The target is a bacterial PIN family toxin from a toxin-antitoxin system.

Target sequence: MSKPLIVIDTNVFISAQLIEGSTSAQVFDKILQVGNIALSEPLLSEYMNVIYRKKLDKYLSEEKRQAILRKIIENALMFTPTITVGDCRDRKDNIILELAITCGAACIVTGDADLKIMHPFRSIPILSGSEFLTEF

Starting minibinder sequence: MTKKEKDKLIRKFIRESRKKLKKLIKQGNKKEAAILLDKMIDWLGMKPNKKNRDEIFDLMIKAQKYVRQ

Predicted starting complex, target first:
């Protein structure tokens, strides 16, 4: 039985690292337990950039930043999208949709209303963190 | 260490790592590529400027993609 591929947006990812016990943290832990995080080069690059934002210096030591990077790098499966999606005005949202279609994602997890309104996207569920925890 | 000296060391590491990663991929050596990837993460602790940090990120992505194939 192959584990499901899950795409999470950058806000869910970074919130999971910053707020212990949060819904996002529970989502991230559950995905690592029962599935696989799917990434593309653009999304991984965005994750790395967000981890190293200067405004997070007071929350994330260098040691913590390196630990987060090692965790996502070790556990993520990488996909190279061969399609282009233009359904959203925000390219960051289209990057999420392109990845999800390319990898055959079981779902997308996001709190972004602009993505949520598109549920389901070509048969792929777009779930909040709490919806994900209920269904997986 | 001065800012200039640190920057020079980081740029040297980037050049050498790019060359080494290409060689390791050609050789099919995933174990050594994973070791190099881990070292790239360590070098972020040298606090590279944004341009150099972005170059290290690009190499990390290439290495990760190869290692996890």
């Amino acid at each position: 039985m192959s584990k499901p591929l899950i795409v999470i947006d950058t806000n869910v990812f970074i919130s999971a690292q910053l707020i212990e016990g949060s819904t996002s943290a529970q989502v991230f832990d559950k995905i690592l337990q029962v599935g696989n995080i799917a990434l593309s080069e653009p999304l991984l690059s965005e994750y790395m950039n967000v981890i190293y934002r200067k405004k997070l210096d007071k929350y994330l030591s260098e040691e913590k930043r390196q630990a987060i990077l090692r965790k996502i790098i070790e556990n993520a499966l990488m996909f190279t999208p061969t399609i282009t999606v233009g359904d959203c005005r925000d390219r960051k949202d289209n990057i999420i949709l392109e990845l999800a279609i390319t990898c055959g994602a079981a779902c997308i997890v996001t709190g972004d209303a602009d993505l949520k309104i598109m549920h389901p996207f070509r048969s792929i569920p777009i779930l909040s963190g709490s919806e994900f925890l209920t269904e997986f | 260490m001065t800012k200039k000296e640190k920057d020079k060391l980081i740029r040297k590491f980037i050049r050498e790592s790019r060359k080494k990663l290409k060689k390791l991929i050609k050789q099919g050596n995933k174990k050594e590529a994973a070791i190099l990837l881990d070292k790239m993460i360590d070098w972020l602790g040298m606090k590279p400027n944004k341009k150099n940090r972005d170059e290290i990120f690009d190499l990390m992505i290439k290495a990760q993609k190869y290692v996890r194939q």

Every structure and every effect on binding described here is inferred by computation, and none has been measured.

The first step makes the substitution Gly45Tyr in the binder's second helix, where the glycine backbone forms a hydrogen bond with target Glu62. The result is a large predicted loss, and the starting design remains the running best. The variant cannot be placed on the target with confidence, so its contacts are unknown. Glycine probably allows a close approach here that leaves no room for an aromatic ring.

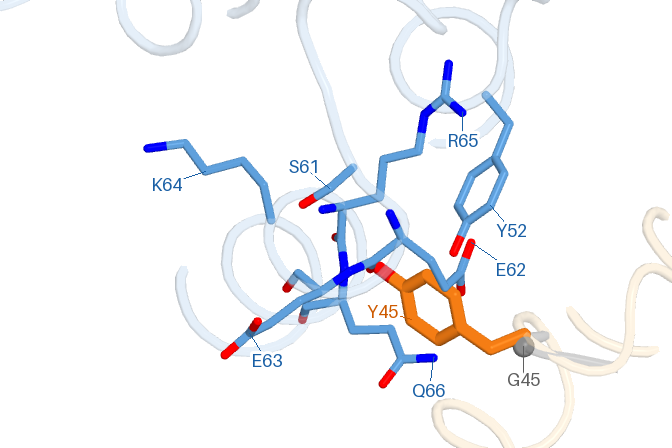
Gly45Tyr is laid onto the earlier design's pose, with the old residue in gray, the new one in orange, and target residues including Tyr52, Glu62 and Gln66 in blue. Dashes in these pictures mark polar contacts in a single prediction; only those that persist from model to model count as bonds in the text.

Step two, Ile61Leu, changes a residue in the binder's third helix that rests against target Glu41, Leu44, Ser45 and Met48. The variant comes out behind in the prediction and is set aside. Leucine still touches target Leu44 and Met48 but loses Glu41 and Ser45. The two side chains are equal in size and similarly hydrophobic, so the position of the branch seems to matter in these surroundings.

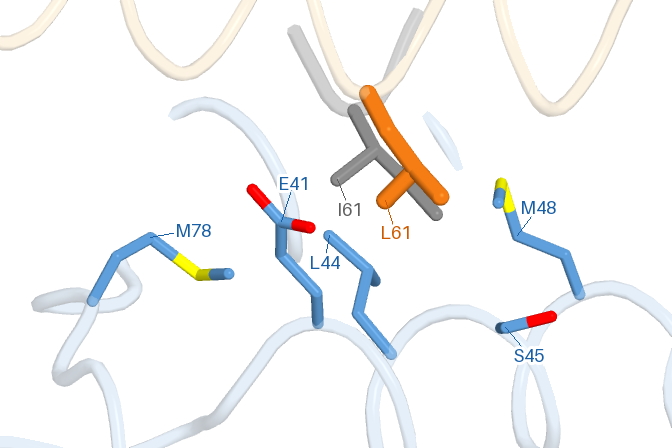
Ile61Leu is shown with target Glu41, Leu44, Ser45, Met48 and Met78.

In step three, Leu44Gln replaces the binder's own Leu44, a second-helix residue lying against target Tyr52. This is predicted to be damaging, and leucine stays. Glutamine still meets the tyrosine, and binder Ile41 gains contact with target Leu69 and Ile73, but the backbone hydrogen bonds from binder Asp38 to target Arg70 and from binder Ile41 to target Gln66 disappear. A polar amide may be a poorer partner for the aromatic ring, and the changes nearby suggest that the helix shifts.

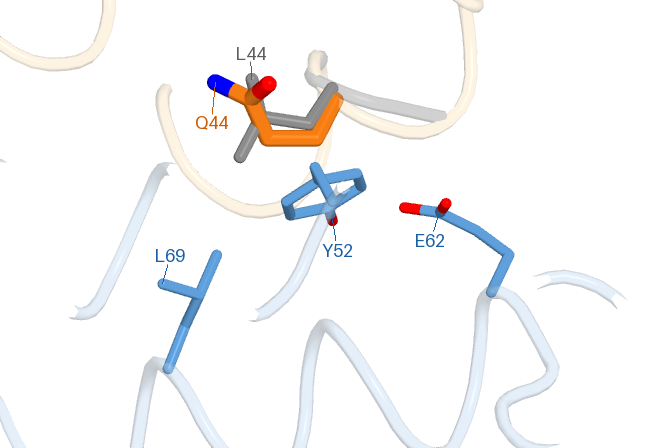
The binder's Leu44Gln appears beside target Tyr52, Glu62 and Leu69.

Step four is Ile41Trp, also in the second helix. The isoleucine sits against target Gln66 and Arg70, and its backbone hydrogen-bonds to Gln66. The prediction puts the variant far behind the running best, which is unchanged. No reliable bound arrangement emerges, plausibly because the rigid indole is too large to fit between the binder and target helices.

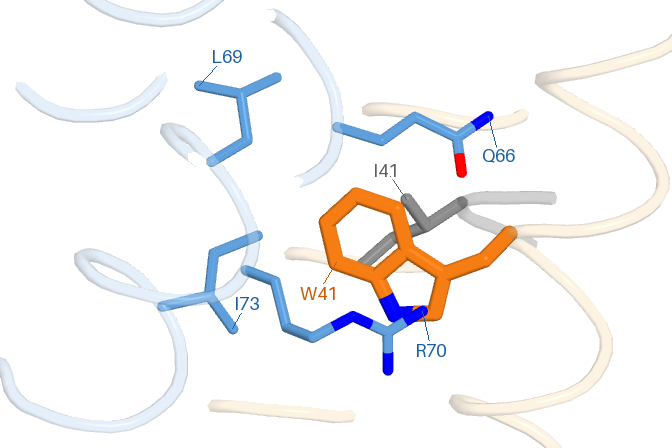
Ile41Trp is drawn with target Gln66, Leu69, Arg70 and Ile73.

Step five introduces Met60Ile in the third helix, where the methionine contacts target Met48. The outcome is a predicted gain, and this variant becomes the running best. Isoleucine itself only grazes target Met48, Leu69 and Ile73. Elsewhere, binder Ile41 now reaches target Leu69 and binder Arg53 hydrogen-bonds to the backbone of target Tyr52, while binder Leu37 loses touch with target Ile73. The benefit may be indirect, with a shorter, less flexible side chain letting its neighbours settle against the target.

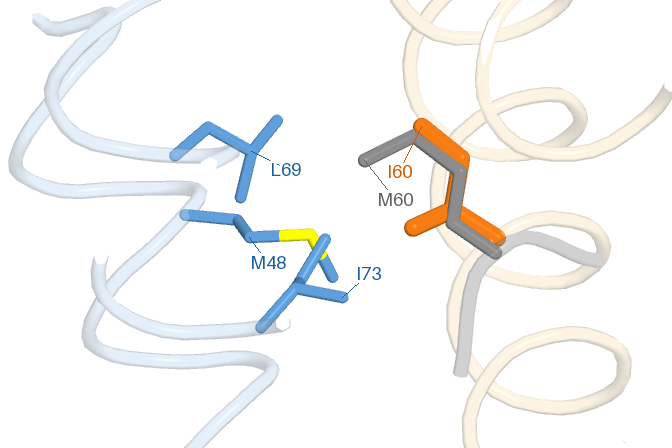
Met60Ile is shown near target Met48, Leu69 and Ile73.

With Ile60 carried forward, step six makes Leu44Trp at the binder position that leans on target Tyr52. It is predicted to be severely damaging and is dropped. The modelled complex is too uncertain to yield contacts. Although aromatic rings can stack favorably, the space beside this tyrosine probably cannot take anything as broad as tryptophan.

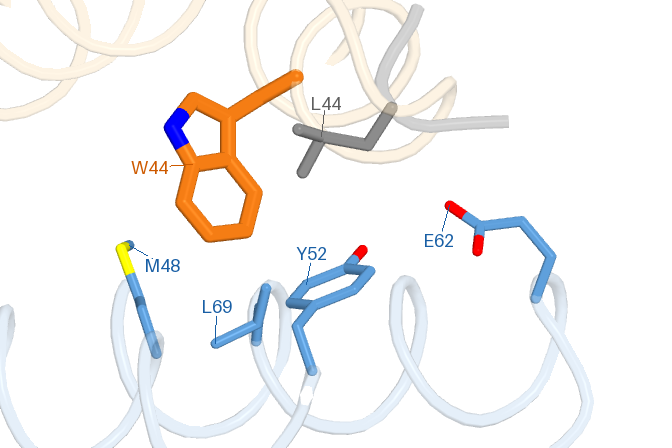
The binder's Leu44Trp is shown with target Met48, Tyr52, Glu62 and Leu69.

Step seven tries Ile41Met. In the running best, this isoleucine touches target Gln66, Leu69 and Arg70 and retains its backbone hydrogen bond to Gln66. A large predicted loss follows, so isoleucine is kept. Methionine preserves that hydrogen bond, but its side chain trades target Gln66 for Ile73, and binder Gly45 loses its backbone bond to target Glu62. Hydrophobic character alone appears insufficient, and the longer, unbranched chain may seat the end of the helix less well.

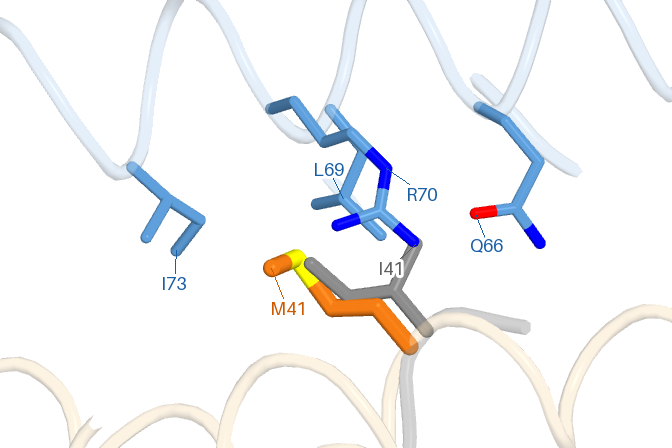
Ile41Met appears among target Gln66, Leu69, Arg70 and Ile73.

In step eight, Asp42Gln puts a neutral amide in place of a second-helix aspartate that forms a salt bridge with target Arg70. The substitution is predicted to be tolerated, with no clear change, and the running best stands. Glutamine only brushes target Gln66 and Arg70, and the backbone hydrogen bond from binder Asp38 to Arg70 is also lost. The salt bridge at position 42 seems dispensable, perhaps because the Asp38 side chain still pairs with the same arginine.

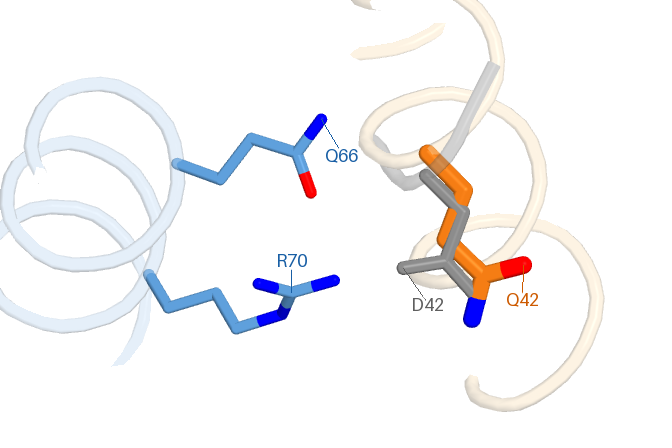
Asp42Gln is drawn beside target Gln66 and Arg70.

Step nine, Leu44Phe, again changes the binder leucine that contacts target Tyr52. The variant comes out far behind in the prediction and is not retained. It has no dependable placement on the target, so contacts offer no explanation. Taken with the glutamine and tryptophan results, it suggests that the site suits a nonpolar side chain of moderate size, and that aromatic bulk costs more than polarity.

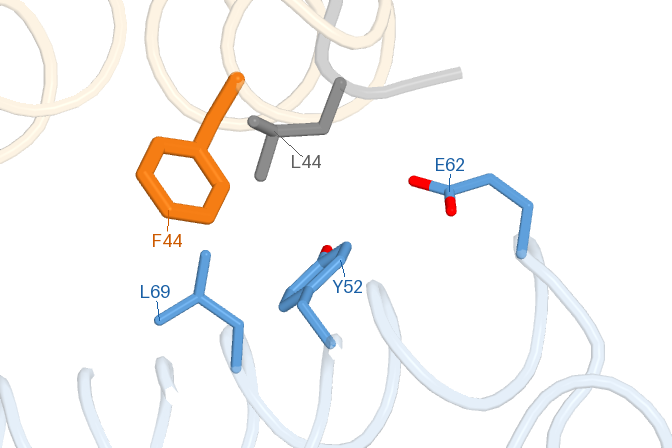
The binder's Leu44Phe is shown near target Tyr52, Glu62 and Leu69.

Step ten makes Asp54His in the third helix, where the aspartate has only marginal contact with target Asn49. The predicted loss is large, and aspartate stays. Histidine makes no consistent contact with the target, and the neighbouring binder Arg53 loses its hydrogen bond to the backbone of target Tyr52. These small changes do not explain so large an effect. The aspartate's charge might help organize this lysine- and arginine-rich stretch of the binder, but that is conjecture.

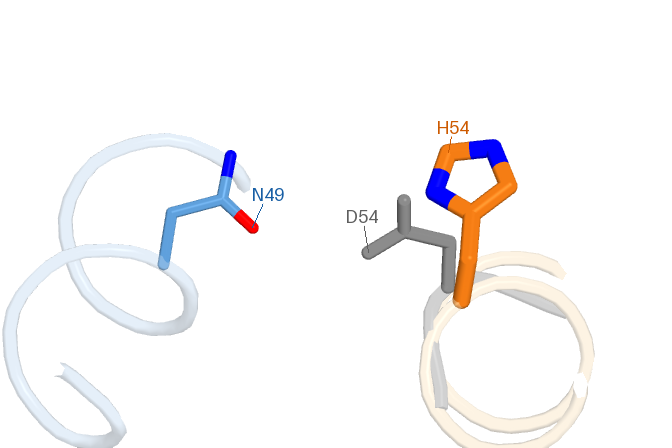
Asp54His appears with target Asn49.

Step eleven is Ile41Leu, at the binder residue that lies against target Gln66, Leu69 and Arg70 and bonds to Gln66 through its backbone. It is predicted to be strongly damaging, leaving the running best as it is. Leucine touches target Leu69, Arg70 and Ile73 but gives up both the packing and the hydrogen bond with Gln66. Binder Arg53 also loses its bond to the target Tyr52 backbone. Since tryptophan, methionine and leucine all fare badly, the site probably depends on isoleucine's compact shape, branched next to the backbone.

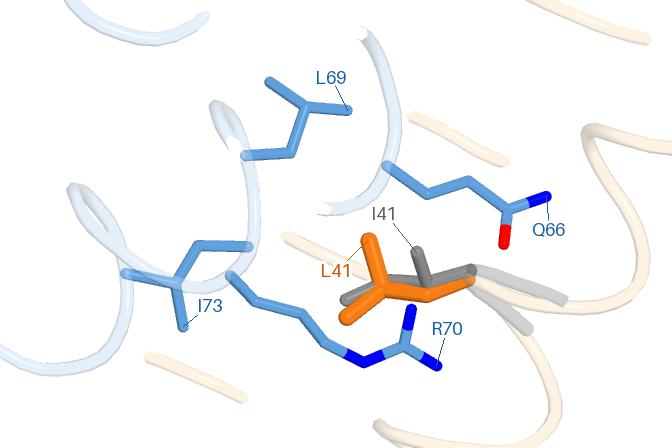
Ile41Leu is shown with target Gln66, Leu69, Arg70 and Ile73.

In step twelve, Lys65Val replaces a third-helix lysine that forms a salt bridge with target Glu41. The variant comes out ahead in the prediction, and Val65 joins Ile60 in the running best. Valine rests against Glu41 with no charge pairing. Binder Leu37 regains target Ile73, binder Ile60 settles onto target Met48, and binder Gln64 reaches target Leu44. An exposed salt bridge often contributes little because water competes for both charges, and closer packing across the interface plausibly outweighs it here.

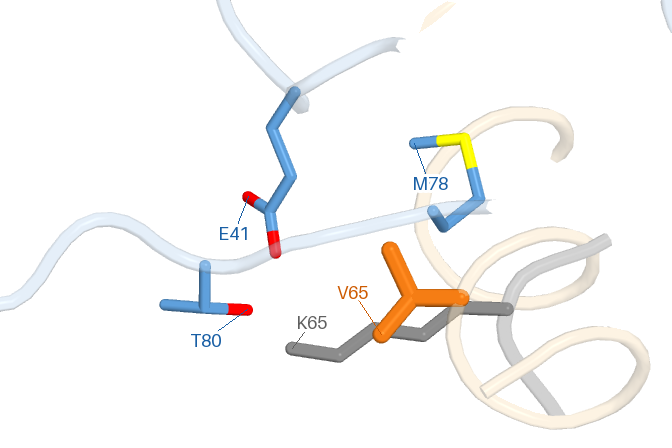
Lys65Val is drawn with target Glu41, Met78 and Thr80.

Step thirteen, Lys20Glu, reverses a charge in the binder's first helix, at a position with no lasting target contact. The prediction is essentially unchanged, and the substitution is not carried forward. Glutamate does not engage the target either, so the position is probably too remote for its charge to matter much.

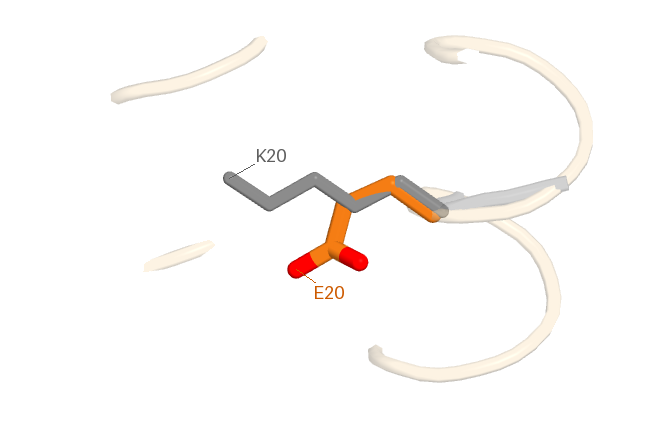
Lys20Glu is shown with no target residue near enough to be drawn.

Step fourteen makes Gln64Ala in the third helix. The glutamine touches target Leu44, Ile73 and Met78 and hydrogen-bonds to the Ile73 backbone. The substitution is predicted to be advantageous, and the running best now carries Ile60, Ala64 and Val65. Alanine contacts only Ile73, but binder Arg68, a helical turn away, gains packing against that target residue, a hydrogen bond to its backbone, and a backbone-to-backbone hydrogen bond with target Met78. The small, helix-favoring alanine may allow the end of the helix to lie closer to the target.

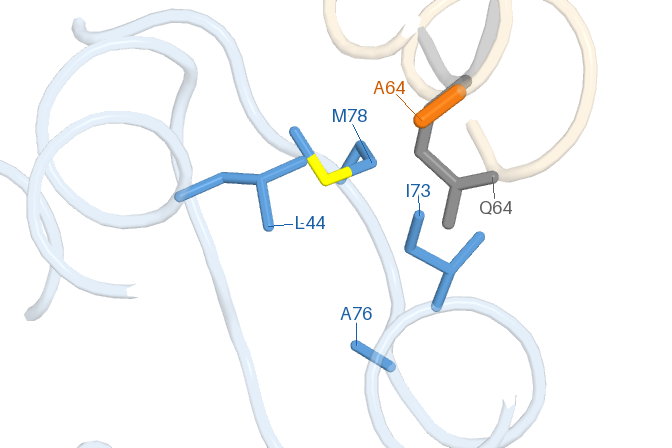
Gln64Ala appears beside target Leu44, Ile73, Ala76 and Met78.

Step fifteen, Ala64Val, enlarges the newly placed alanine that touches target Ile73. The variant comes out level in the prediction, so alanine remains. Valine reaches target Leu44 and Met78 as well as Ile73. Binder Arg68 gains contact with target Glu74 but loses its packing against Ile73 and its backbone bond with Met78, and binder Leu37 also parts from Ile73. What valine adds locally seems to be offset by what its neighbours give up.

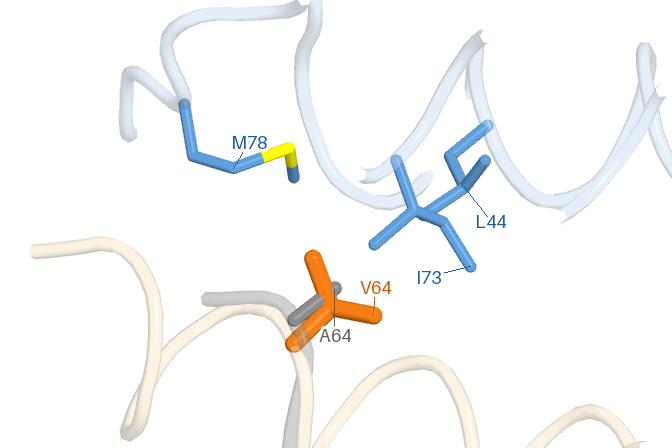
Ala64Val is shown with target Leu44, Ile73 and Met78.

In step sixteen, Val65Tyr puts an aromatic ring where the binder's valine meets target Glu41. There is no clear predicted gain or loss, and valine is kept. Tyrosine lies instead along target Met78, Phe79 and Thr80 and hydrogen-bonds to Thr80. This position appears open enough for a large side chain to find a different patch of comparable value.

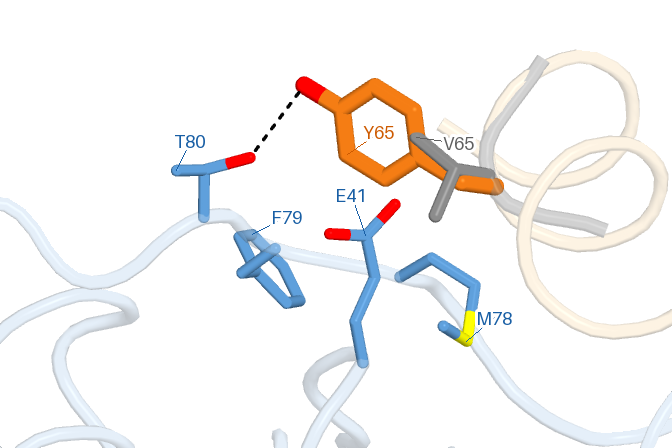
Val65Tyr is drawn with target Glu41, Met78, Phe79 and Thr80.

Step seventeen applies Ile61Leu to the current running best, in which the isoleucine still contacts target Glu41, Leu44, Ser45 and Met48. This time it is predicted to be tolerated, though without a gain, and isoleucine stays. Leucine keeps all of those partners, while binder Val65 loses contact with target Glu41 and binder Asp58 comes close to that similarly charged residue. The contrast with step two suggests that the changes at binder positions 60, 64 and 65 help accommodate leucine, although none can be credited individually.

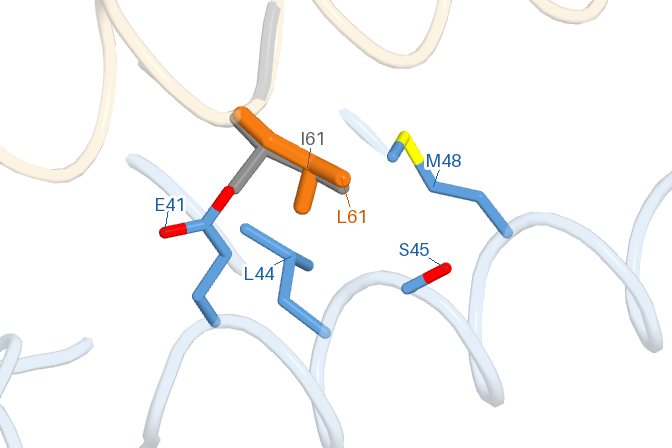
Ile61Leu appears among target Glu41, Leu44, Ser45 and Met48.

The best design overall is the one from step fourteen, which combines Met60Ile, Gln64Ala and Lys65Val. It comes out far ahead of the starting design in the prediction, and its interface is modelled with confidence.

Final sequence: MTKKEKDKLIRKFIRESRKKLKKLIKQGNKKEAAILLDKMIDWLGMKPNKKNRDEIFDLIIKAAVYVRQ

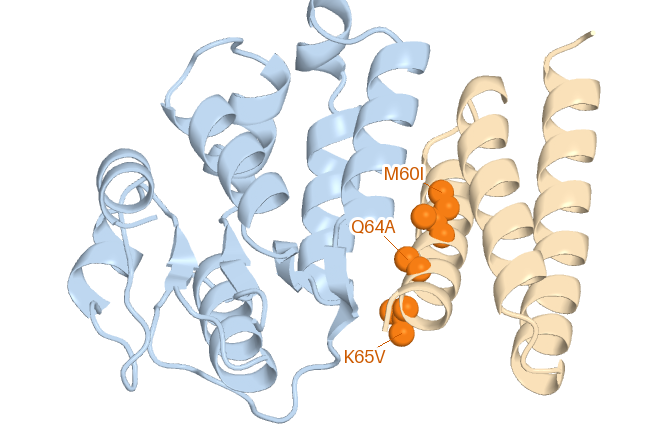
The whole final complex is shown with the target in pale blue, the binder in pale orange, and the side chains that differ from the start as orange spheres.

The predictions favor a binder that lays two closely fitted helices against this target. The binder's second helix is the more exacting. It does best with isoleucine at 41 against target Gln66 and Arg70, leucine at 44 against target Tyr52, and glycine at 45 beside target Glu62. Binder Leu37 covers target Ile73 and binder Asp38 pairs with target Arg70, though neither is varied here. With Asp38 present, the negative charge at binder position 42 appears optional.

On the third helix, the predictions favor compact nonpolar side chains: isoleucine at 60 and 61 around target Met48, alanine or valine at 64 against target Ile73, and valine over lysine at 65, where tyrosine does about as well. Binder Arg53 and Phe57 lie against target Tyr52, with Phe57 also covering Met48 and Asn49, and binder Arg68 bonds to the target backbone between Ile73 and Met78. The case for keeping these three rests on modelled contacts alone.

The predictions argue against aromatic bulk at binder positions 41, 44 and 45, even conservative replacements of Ile41, glutamine at 44, and histidine in place of Asp54. Leucine at 61 is acceptable only in some surroundings. At 64 and 65, they favor side chains that let the neighbouring residues fit closely, even at the cost of a direct hydrogen bond or salt bridge.